# Interface substitutions in a minibinder against a Hydrogenophaga DUF4410 protein

The starting design is a three-helix, 63-residue minibinder against a DUF4410 domain-containing protein from an unclassified Hydrogenophaga.

Target sequence: MAVATLLLAAGCATETAPASMPAPKSGAISDITVRVEPTRLAPQAQGLPRVAKVEVSDIRQRVHSERTTIGGVSMGRIVIEPDELEIVRALVQAKADAALARLRPRSVPTIYVGVREFGVLTPATVLYWDVTAKVDLVLRVGGQDRVAAGAKTERTYWWPSEELVQGVTDEALRQVAAQAEKALAELLSGG

Starting binder sequence: MVEILKKLVELDKEERREFIKDMWRIIKEREGLEMSEEEFVKKALESFDKHYDEILEFVKRQQ

Co-folded model of the target and the binder:
């Protein structure tokens, strides 16, 4: 009963104290950072020479990540470090280098990567957030394309934390890494 | 969700605990949550306490 009527809230409690004066930087306390180490996503490439030729294109429709609540109200930005395109470049480079070391083709073709989606959002209802990471890549070698995509949603009934955002991002990237590995094995074995 | 957060900030410790129990009952009914009341309340209060400054700043910006 009490919680169900909250949306019709009587608004009886109106006490507001001034917050501490702003911390530095608008949104600084509300922004979070997700850190990605692409080498951890491709351990098989450790110690291998960097021979793959990778070209990354950004074809995303949406280019920022943020925490939101109901109605799309922003709770702050999600800063992904390093830059999303650098993460993709490093990941695909590493996976391609590992594939080339195994397959040893006569020539090393250029691998084109289109980044169609890379972001984290937190769609919300009145009761929860769905913390959602999505990464979607198109890999092209010669005239052939393969998709490498990953997604993770984690529902939370409490404040969507940096740890939760980090976790869904890591999982989406792990899925992309696995699919990129498979895609590159297929794309590069034709050579 | 903004209104829930505003309420949580307004409530004292005992009232906040009772409010979260009411949330658990609704969520269990609507979503089939398998988490016990005790675990839900503990985690929700831990999250609120850990993120209090951030929640407070957000709530103040919505006013």
């Amino acid at each position: 009963m009490a919680v169900a009527t909250l949306l019709l809230a009587a608004g009886c409690a109106t006490e507001t104290a001034p917050a501490s004066m702003p911390a530095p930087k608008s949104g600084a306390i509300s922004d979070i950072t997700v850190r990605v180490e692409p080498t951890r996503l491709a351990p098989q490439a450790q110690g291998l020479p960097r021979v793959a030729k990778v070209e990354v294109s950004d074809i995303r429709q949406r280019v920022h990540s943020e925490r939101t609540t109901i109605g799309g109200v922003s709770m702050g930005r999600i800063v992904i470090e390093p830059d999303e395109l650098e993460i993709v470049r490093a990941l695909v480079q590493a996976k391609a280098d590992a594939a080339l070391a195994r397959l040893r083709p006569r020539s090393v073709p250029t691998i084109y990567v289109g980044v169609r989606e890379f972001g984290v959002l937190t769609p919300a209802t009145v009761l929860y957030w769905d913390v959602t990471a999505k990464v979607d890549l198109v890999l092209r070698v010669g005239g052939q394309d393969r998709v490498a995509a990953g997604a993770k949603t984690e529902r939370t009934y409490w404040w969507p934390s940096e740890e939760l955002v980090q976790g869904v991002t890591d999982e989406a990237l792990r899925q992309v890494a696995a699919q990129a590995e498979k895609a590159l094995a297929e794309l590069l074995s034709g050579g | 969700m903004v209104e829930i957060l505003k309420k949580l900030v307004e409530l004292d410790k005992e009232e906040r605990r009772e409010f979260i129990k009411d949330m658990w009952r609704i969520i269990k009914e609507r979503e089939g949550l398998e988490m016990s009341e005790e675990e839900f309340v503990k985690k929700a209060l831990e999250s609120f306490d850990k993120h209090y400054d951030e929640i407070l700043e957000f709530v103040k910006r919505q006013q």

Binder helix 3 lies against the target's aromatic loop residues Y157, W158 and W159 and reaches strand residues T69, V73 and M75. The binder's N-terminus and helix 2 meet a second target loop around L127, while helices 1 and 2 touch the target's N-terminal segment.

All structures and effects of sequence changes are inferred from computational predictions, not measured. Each variant is made from and compared with the baseline, the best design up to that point. Substitutions carry forward only where stated.

## K43Q and E57L

In helix 3, K43 rests on target W158 and E57 on target I29. For this variant, predicted affinity declines. Both new side chains keep those partners, and binder A44 also reaches W158, so the contacts do not explain the decline.

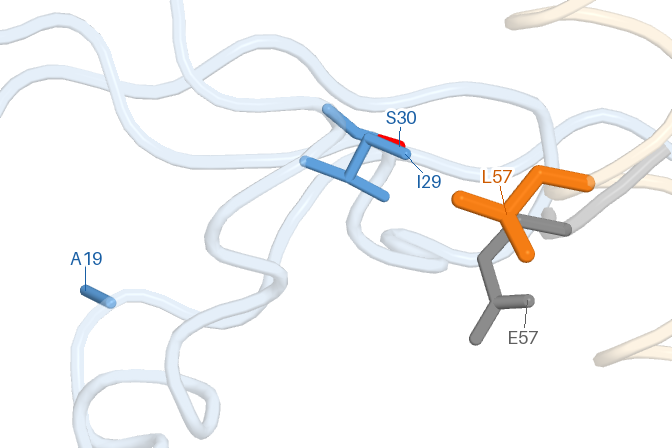
E57L near target A19, I29 and S30, with the old side chain gray, the new one orange and target residues blue. Dashes in these pictures mark polar contacts in a single prediction; a bond that most other predictions lack is treated as absent in the text.

## E31L, E54R and F58M

E31 in helix 2 and E54 in helix 3 form salt bridges with target R155 and R67, respectively, while F58 covers target T69, V73, M75 and W159. The affinity prediction is a large decline from the baseline. No reliable pose emerges. Removing both salt bridges and an aromatic ring together plausibly costs too much.

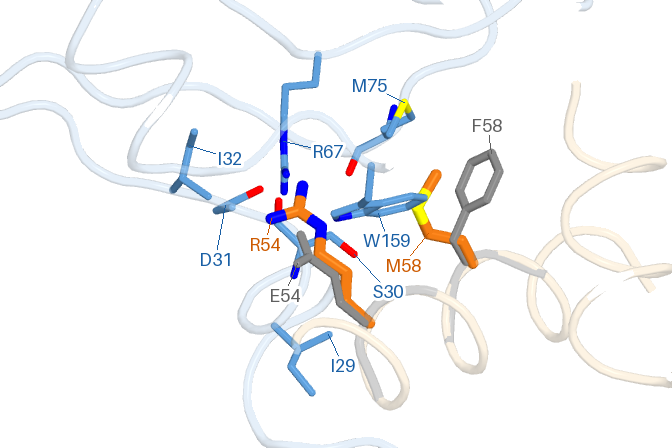
F58M and E54R with target S30, R67, M75 and W159.

## I27W and Q62V

I27 in helix 2 sits against target L127 and Y157, and Q62 in helix 3 grazes target V73. The binder bearing both substitutions is predicted to engage the target far less tightly than the baseline does. Its placement is uncertain, but tryptophan may be too bulky for position 27.

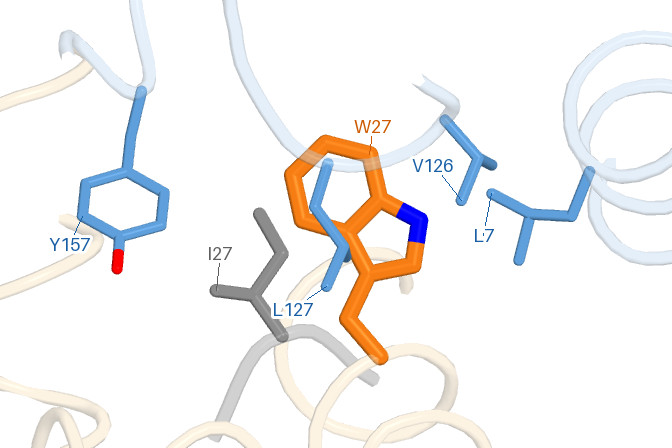
I27W with target V126, L127 and Y157.

## F19I and L33P

F19 in helix 2 contacts target V3 and L6, and L33 in the following loop contacts target Y157. Bearing these substitutions, the binder is expected to bind less strongly. The pose shifts, I19 retains only V3, and P33 has no lasting contact. Reduced packing or a loop stiffened by proline could be responsible.

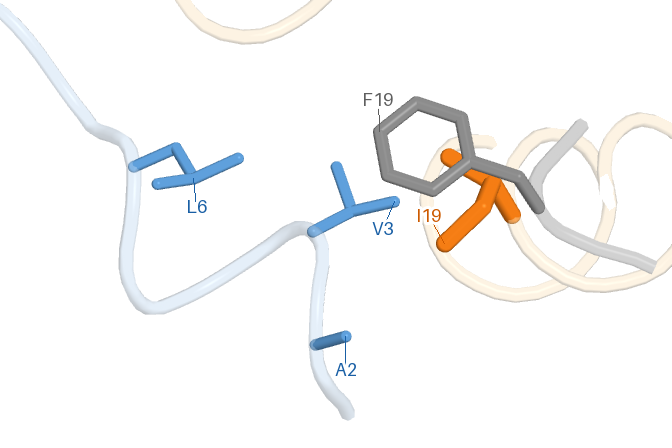
F19I with target A2, V3 and L6.

## L33F and F58L

Loop residue L33 leans on target Y157, while F58 in helix 3 spans the target's strand surface and W159. Owing to this pair, the modelled complex weakens. In a shifted pose, F33 keeps Y157, but L58 loses T69, V73 and M75, suggesting that leucine is too small to bridge this patch.

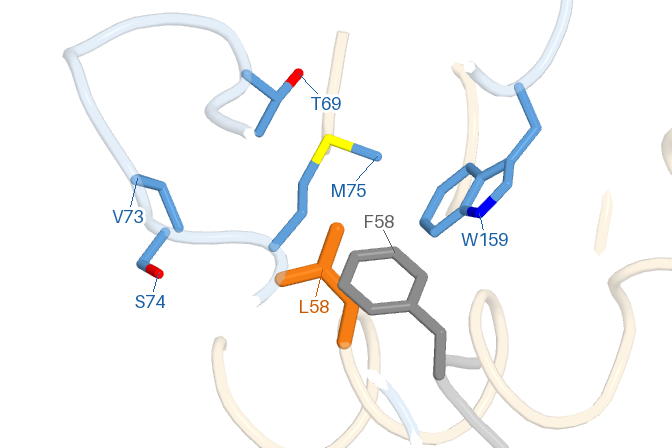
F58L with target T69, V73, M75 and W159.

## L5R, K7E and K50I

In helix 1, L5 touches target W159 and K7 touches target L6; K50 in helix 3 only skims target E163. For this variant, predicted affinity declines sharply. The binder cannot be placed with confidence. One possible cause is the cost of burying arginine's charge at the hydrophobic site around position 5.

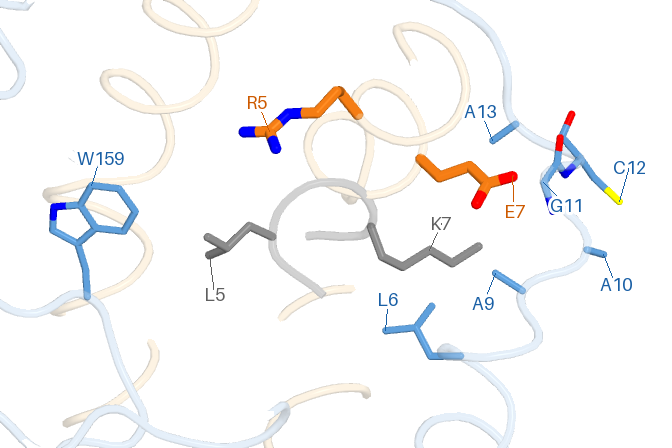
L5R and K7E with target L6, A10 and W159.

## L33G and K60R

Loop residue L33 contacts target Y157, whereas K60 in helix 3 scarcely reaches target S20. The computed affinity shows a large drop from the baseline. No dependable pose is found. Glycine removes a hydrophobic side chain and may loosen the link between helices 2 and 3.

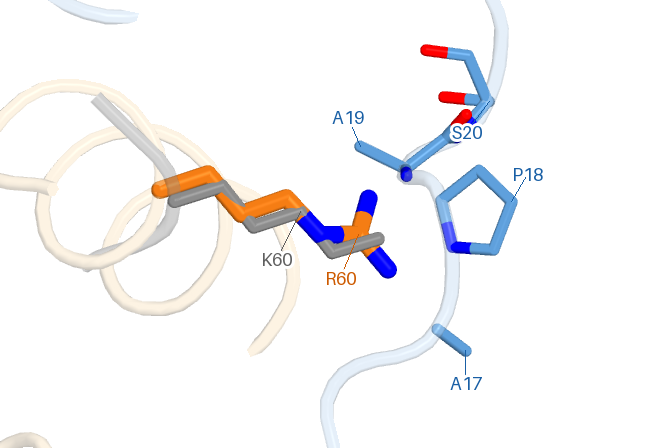
K60R with target P18, A19 and S20.

## D22I and I27F

In helix 2, D22 meets target V3, and I27 meets target L127 and Y157. The binder bearing this pair is predicted to engage the target less tightly than the baseline does. F27 keeps both partners, but I22 disengages, the pose shifts, and binder M1 loses target L127 and Y128. The larger ring may displace the binder from this loop.

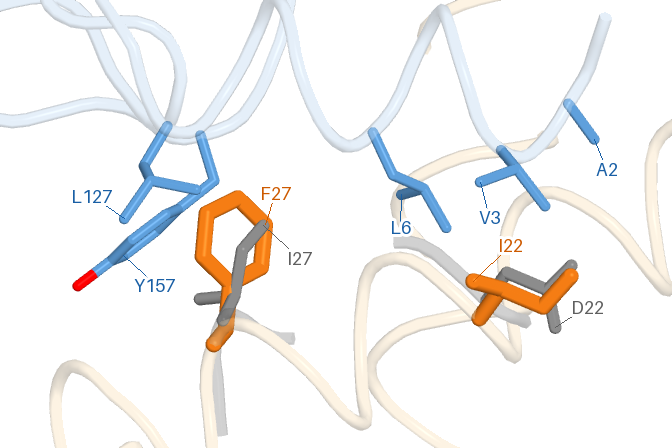
I27F and D22I with target V3, L127 and Y157.

## I4W, F40L and S47L

I4 in helix 1 brushes target V126. In helix 3, F40 lies against target Y157 and W158, and S47 against W158. Bearing all three substitutions, the binder is expected to bind much less strongly. With the pose unresolved, lost aromatic packing at position 40 and crowding at 4 or 47 are all possible explanations.

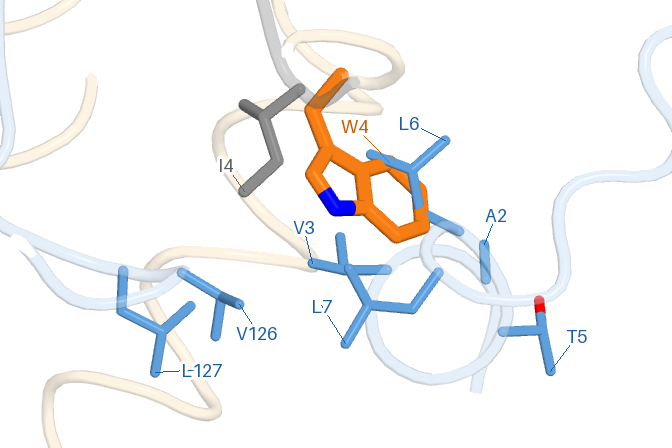
I4W with target L6, V126 and L127.

## E54R and F58W

In helix 3, E54 pairs with target R67 and hydrogen-bonds to target W159, which F58 also contacts. Owing to these substitutions, the predicted complex weakens. R54 gains a salt bridge to target E162 and a hydrogen bond to the target I29 backbone, but lies close to R67. W58 loses target V73. Charge repulsion or a poorer ring fit may outweigh the gains.

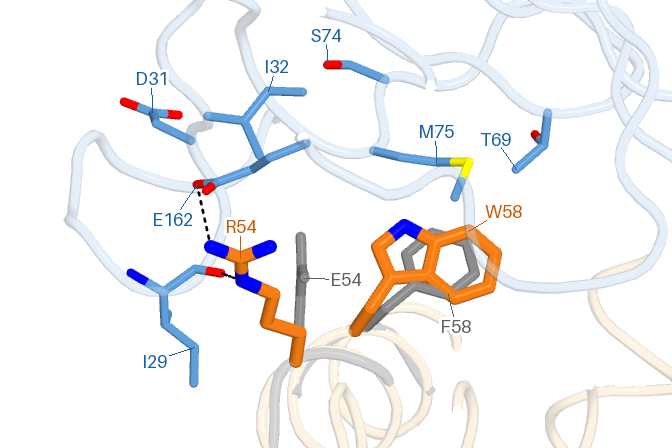
E54R and F58W with target I29, T69, M75 and E162.

## E54W and Q63T

E54 in helix 3 contacts target S30, R67 and W159, while terminal Q63 has no consistent partner. For this variant, computed affinity falls steeply. The binding geometry is uncertain, although a bulky indole probably suits the partly polar site at 54 poorly.

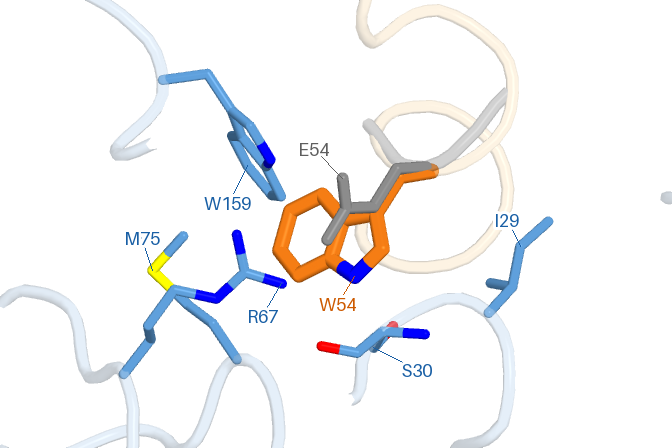
E54W with target S30, R67 and W159.

## M1W, D22W and E54A

N-terminal M1 nestles against target V126 through W129, D22 in helix 2 touches target V3, and E54 in helix 3 bonds to target R67 and W159. The affinity prediction is far below the baseline. No pose is well defined. Tryptophan may not fit where methionine does, and alanine cannot make the polar bonds at 54.

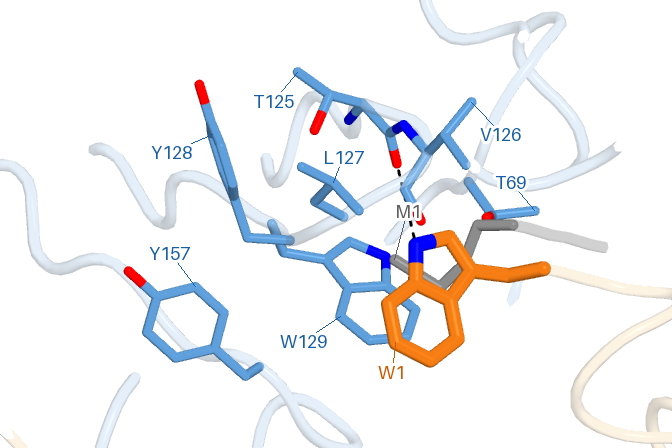
M1W with target V126, L127, Y128 and W129.

## H51Y, E54Q and F58Y

All three helix 3 positions border target W159. H51 also touches target S161, E54 pairs with target R67, and F58 covers the strand patch. The binder bearing these substitutions is predicted to engage the target more tightly than the baseline does, and becomes the new baseline.

Y51 retains histidine's partners, Q54 keeps the W159 hydrogen bond without the salt bridge, and Y58 contacts target V73, M75 and W159. Binder E57 gains hydrogen bonds to the backbone of target A28 and I29. A negative charge at 54 thus appears dispensable here, although no single substitution can be credited.

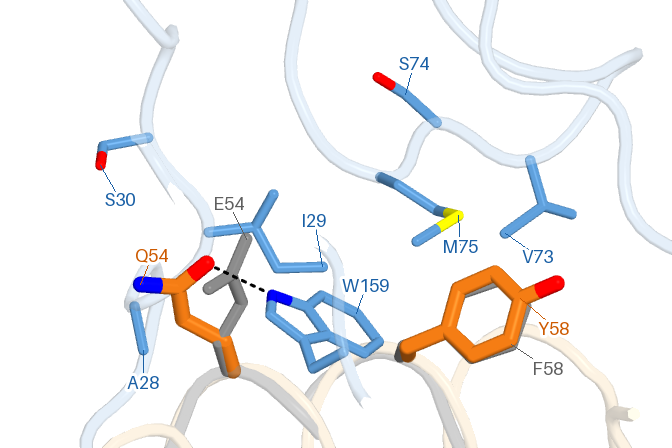
F58Y and E54Q with target I29, V73, M75 and W159.

## S47N and Q62M

In helix 3, S47 contacts target W158, and Q62 now rests on target V73. Bearing this pair, the binder is expected to bind more strongly, and both substitutions carry forward. N47 lies against target W158 and W159 and hydrogen-bonds to the latter's backbone, while M62 has no persistent contact. Binder E31 also gains a hydrogen bond to target Y157. The longer reach of asparagine's amide is a likely contributor, though it is not tested alone.

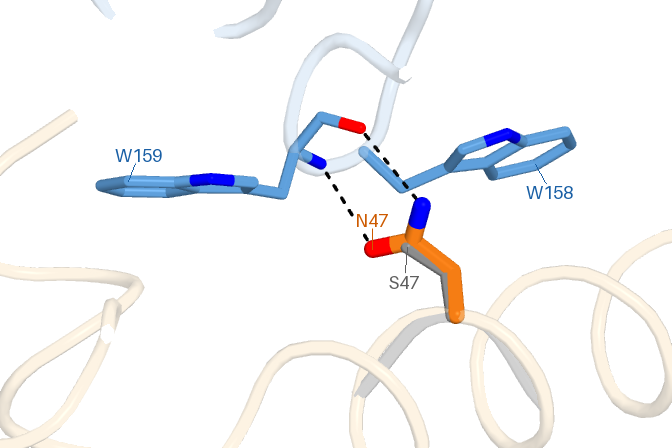
S47N with target W158 and W159.

## F19Y and R30K

In helix 2, F19 contacts target V3 and R30 grazes target L127. With these substitutions, the modelled complex stays about as strong as before, and the baseline is retained. Y19 loses steady contact and K30 remains marginal, suggesting that the V3 contact contributes little.

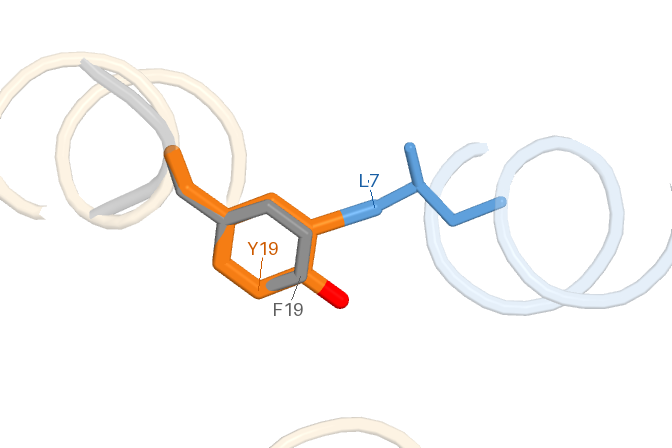
F19Y with target L7.

## L5V and M62Y

L5 in helix 1 now sits against target W129 and W159, while M62 in helix 3 lacks a regular partner. For this variant, predicted affinity declines greatly. V5 hardly reaches W159 and loses W129, and hydrogen bonds from binder E31 to target Y157 and binder Y58 to target T69 disappear. Y62 gains target M21, P22 and V73, which apparently cannot offset the shorter side chain at 5.

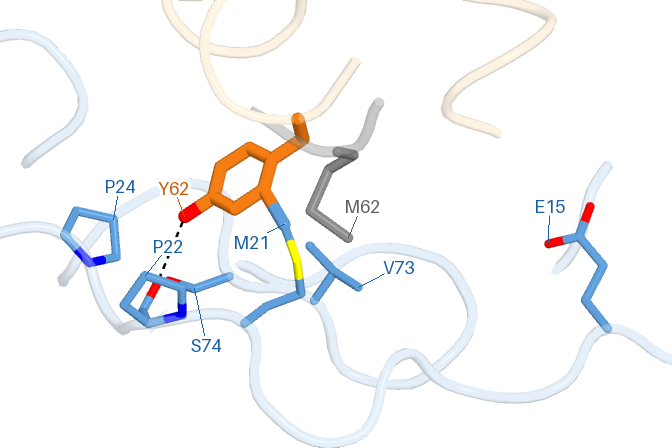
M62Y with target M21, P22 and V73.

## E3I and L5W

In helix 1, E3 skims target A10, and L5 contacts target W129 and W159. The computed affinity shows a large decline from the baseline. I3 has no stable contact, and W5 keeps W129 but trades W159 for W158. The pose shifts and binder Y51 loses target E162, consistent with an oversized residue at 5.

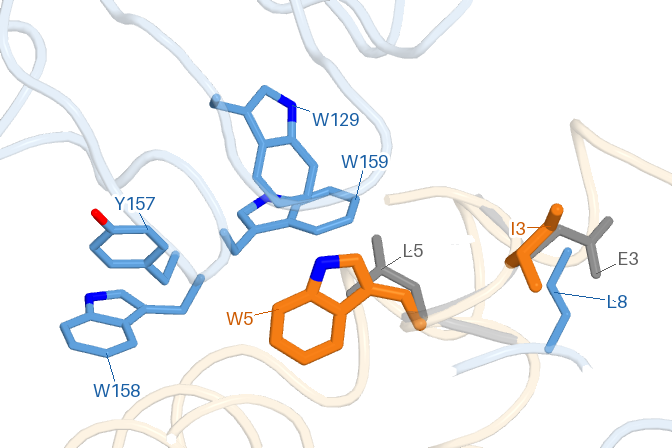
L5W and E3I with target W129, W158 and W159.

## L5M and I26L

L5 in helix 1 contacts target W129 and W159, and I26 in helix 2 contacts target L7. The binder bearing this pair is predicted to engage the target more tightly than the baseline does, and both substitutions are kept. M5 rests on W129 alone, and L26 just brushes target L127. Flexible methionine may fit more easily, but the contacts do not explain the gain.

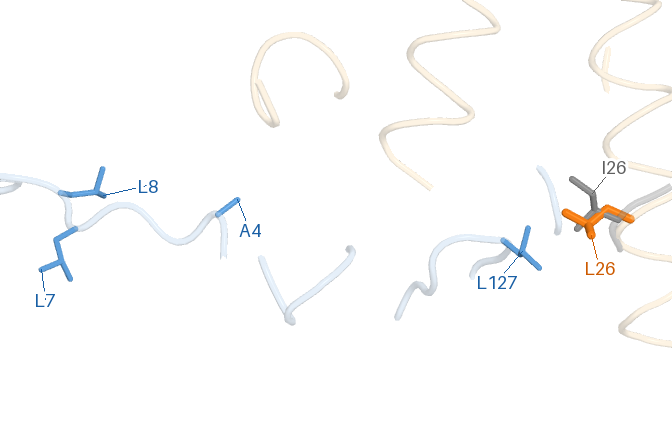
I26L with target A4, L7, L8 and L127.

## The resulting design and the target's preferences

The best design carries L5M, I26L, S47N, H51Y, E54Q, F58Y and Q62M. It is predicted to bind far better than the starting design, with a confidently modelled interface.

Final binder sequence: MVEIMKKLVELDKEERREFIKDMWRLIKEREGLEMSEEEFVKKALENFDKYYDQILEYVKRMQ

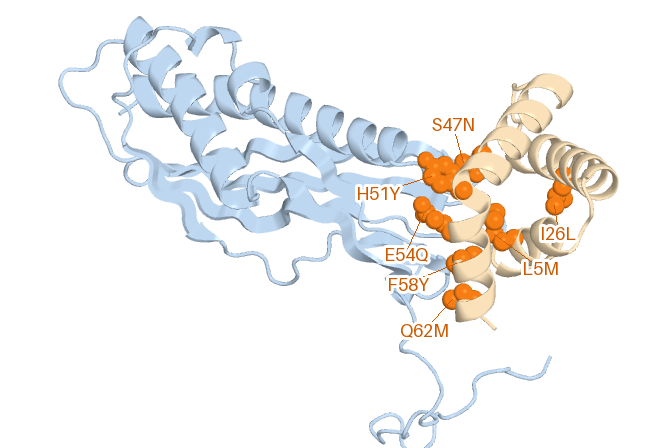
The final complex, with the target pale blue, the binder pale orange and side chains that differ from the start as orange spheres.

The predictions favor a binder that encloses the target's aromatic loop. Binder I27 and F40 meet target Y157; M35, F40, K43, A44 and N47 surround target W158; and N47, Y51, Q54, I55 and Y58 surround target W159. Binder M1 holds the second loop through packing and backbone hydrogen bonds to target T125 and V126, while binder E31 and K50 form salt bridges with target R155 and E163, respectively.

Along helix 3, the favored side chains combine packing with hydrogen bonding: asparagine at 47 for the target W159 backbone, tyrosine at 51 for target E162, glutamine at 54 for target R67 and W159, and tyrosine at 58 for target T69. Position 5 suits a medium-sized hydrophobic residue, methionine or leucine, against target W129.

Because every variant combines substitutions, individual liabilities remain inferences. The predictions disfavor variants with arginine, valine or tryptophan at 5, aromatic bulk at 27, glycine, proline or phenylalanine at 33, arginine, tryptophan or alanine at 54, and leucine, methionine or tryptophan at 58.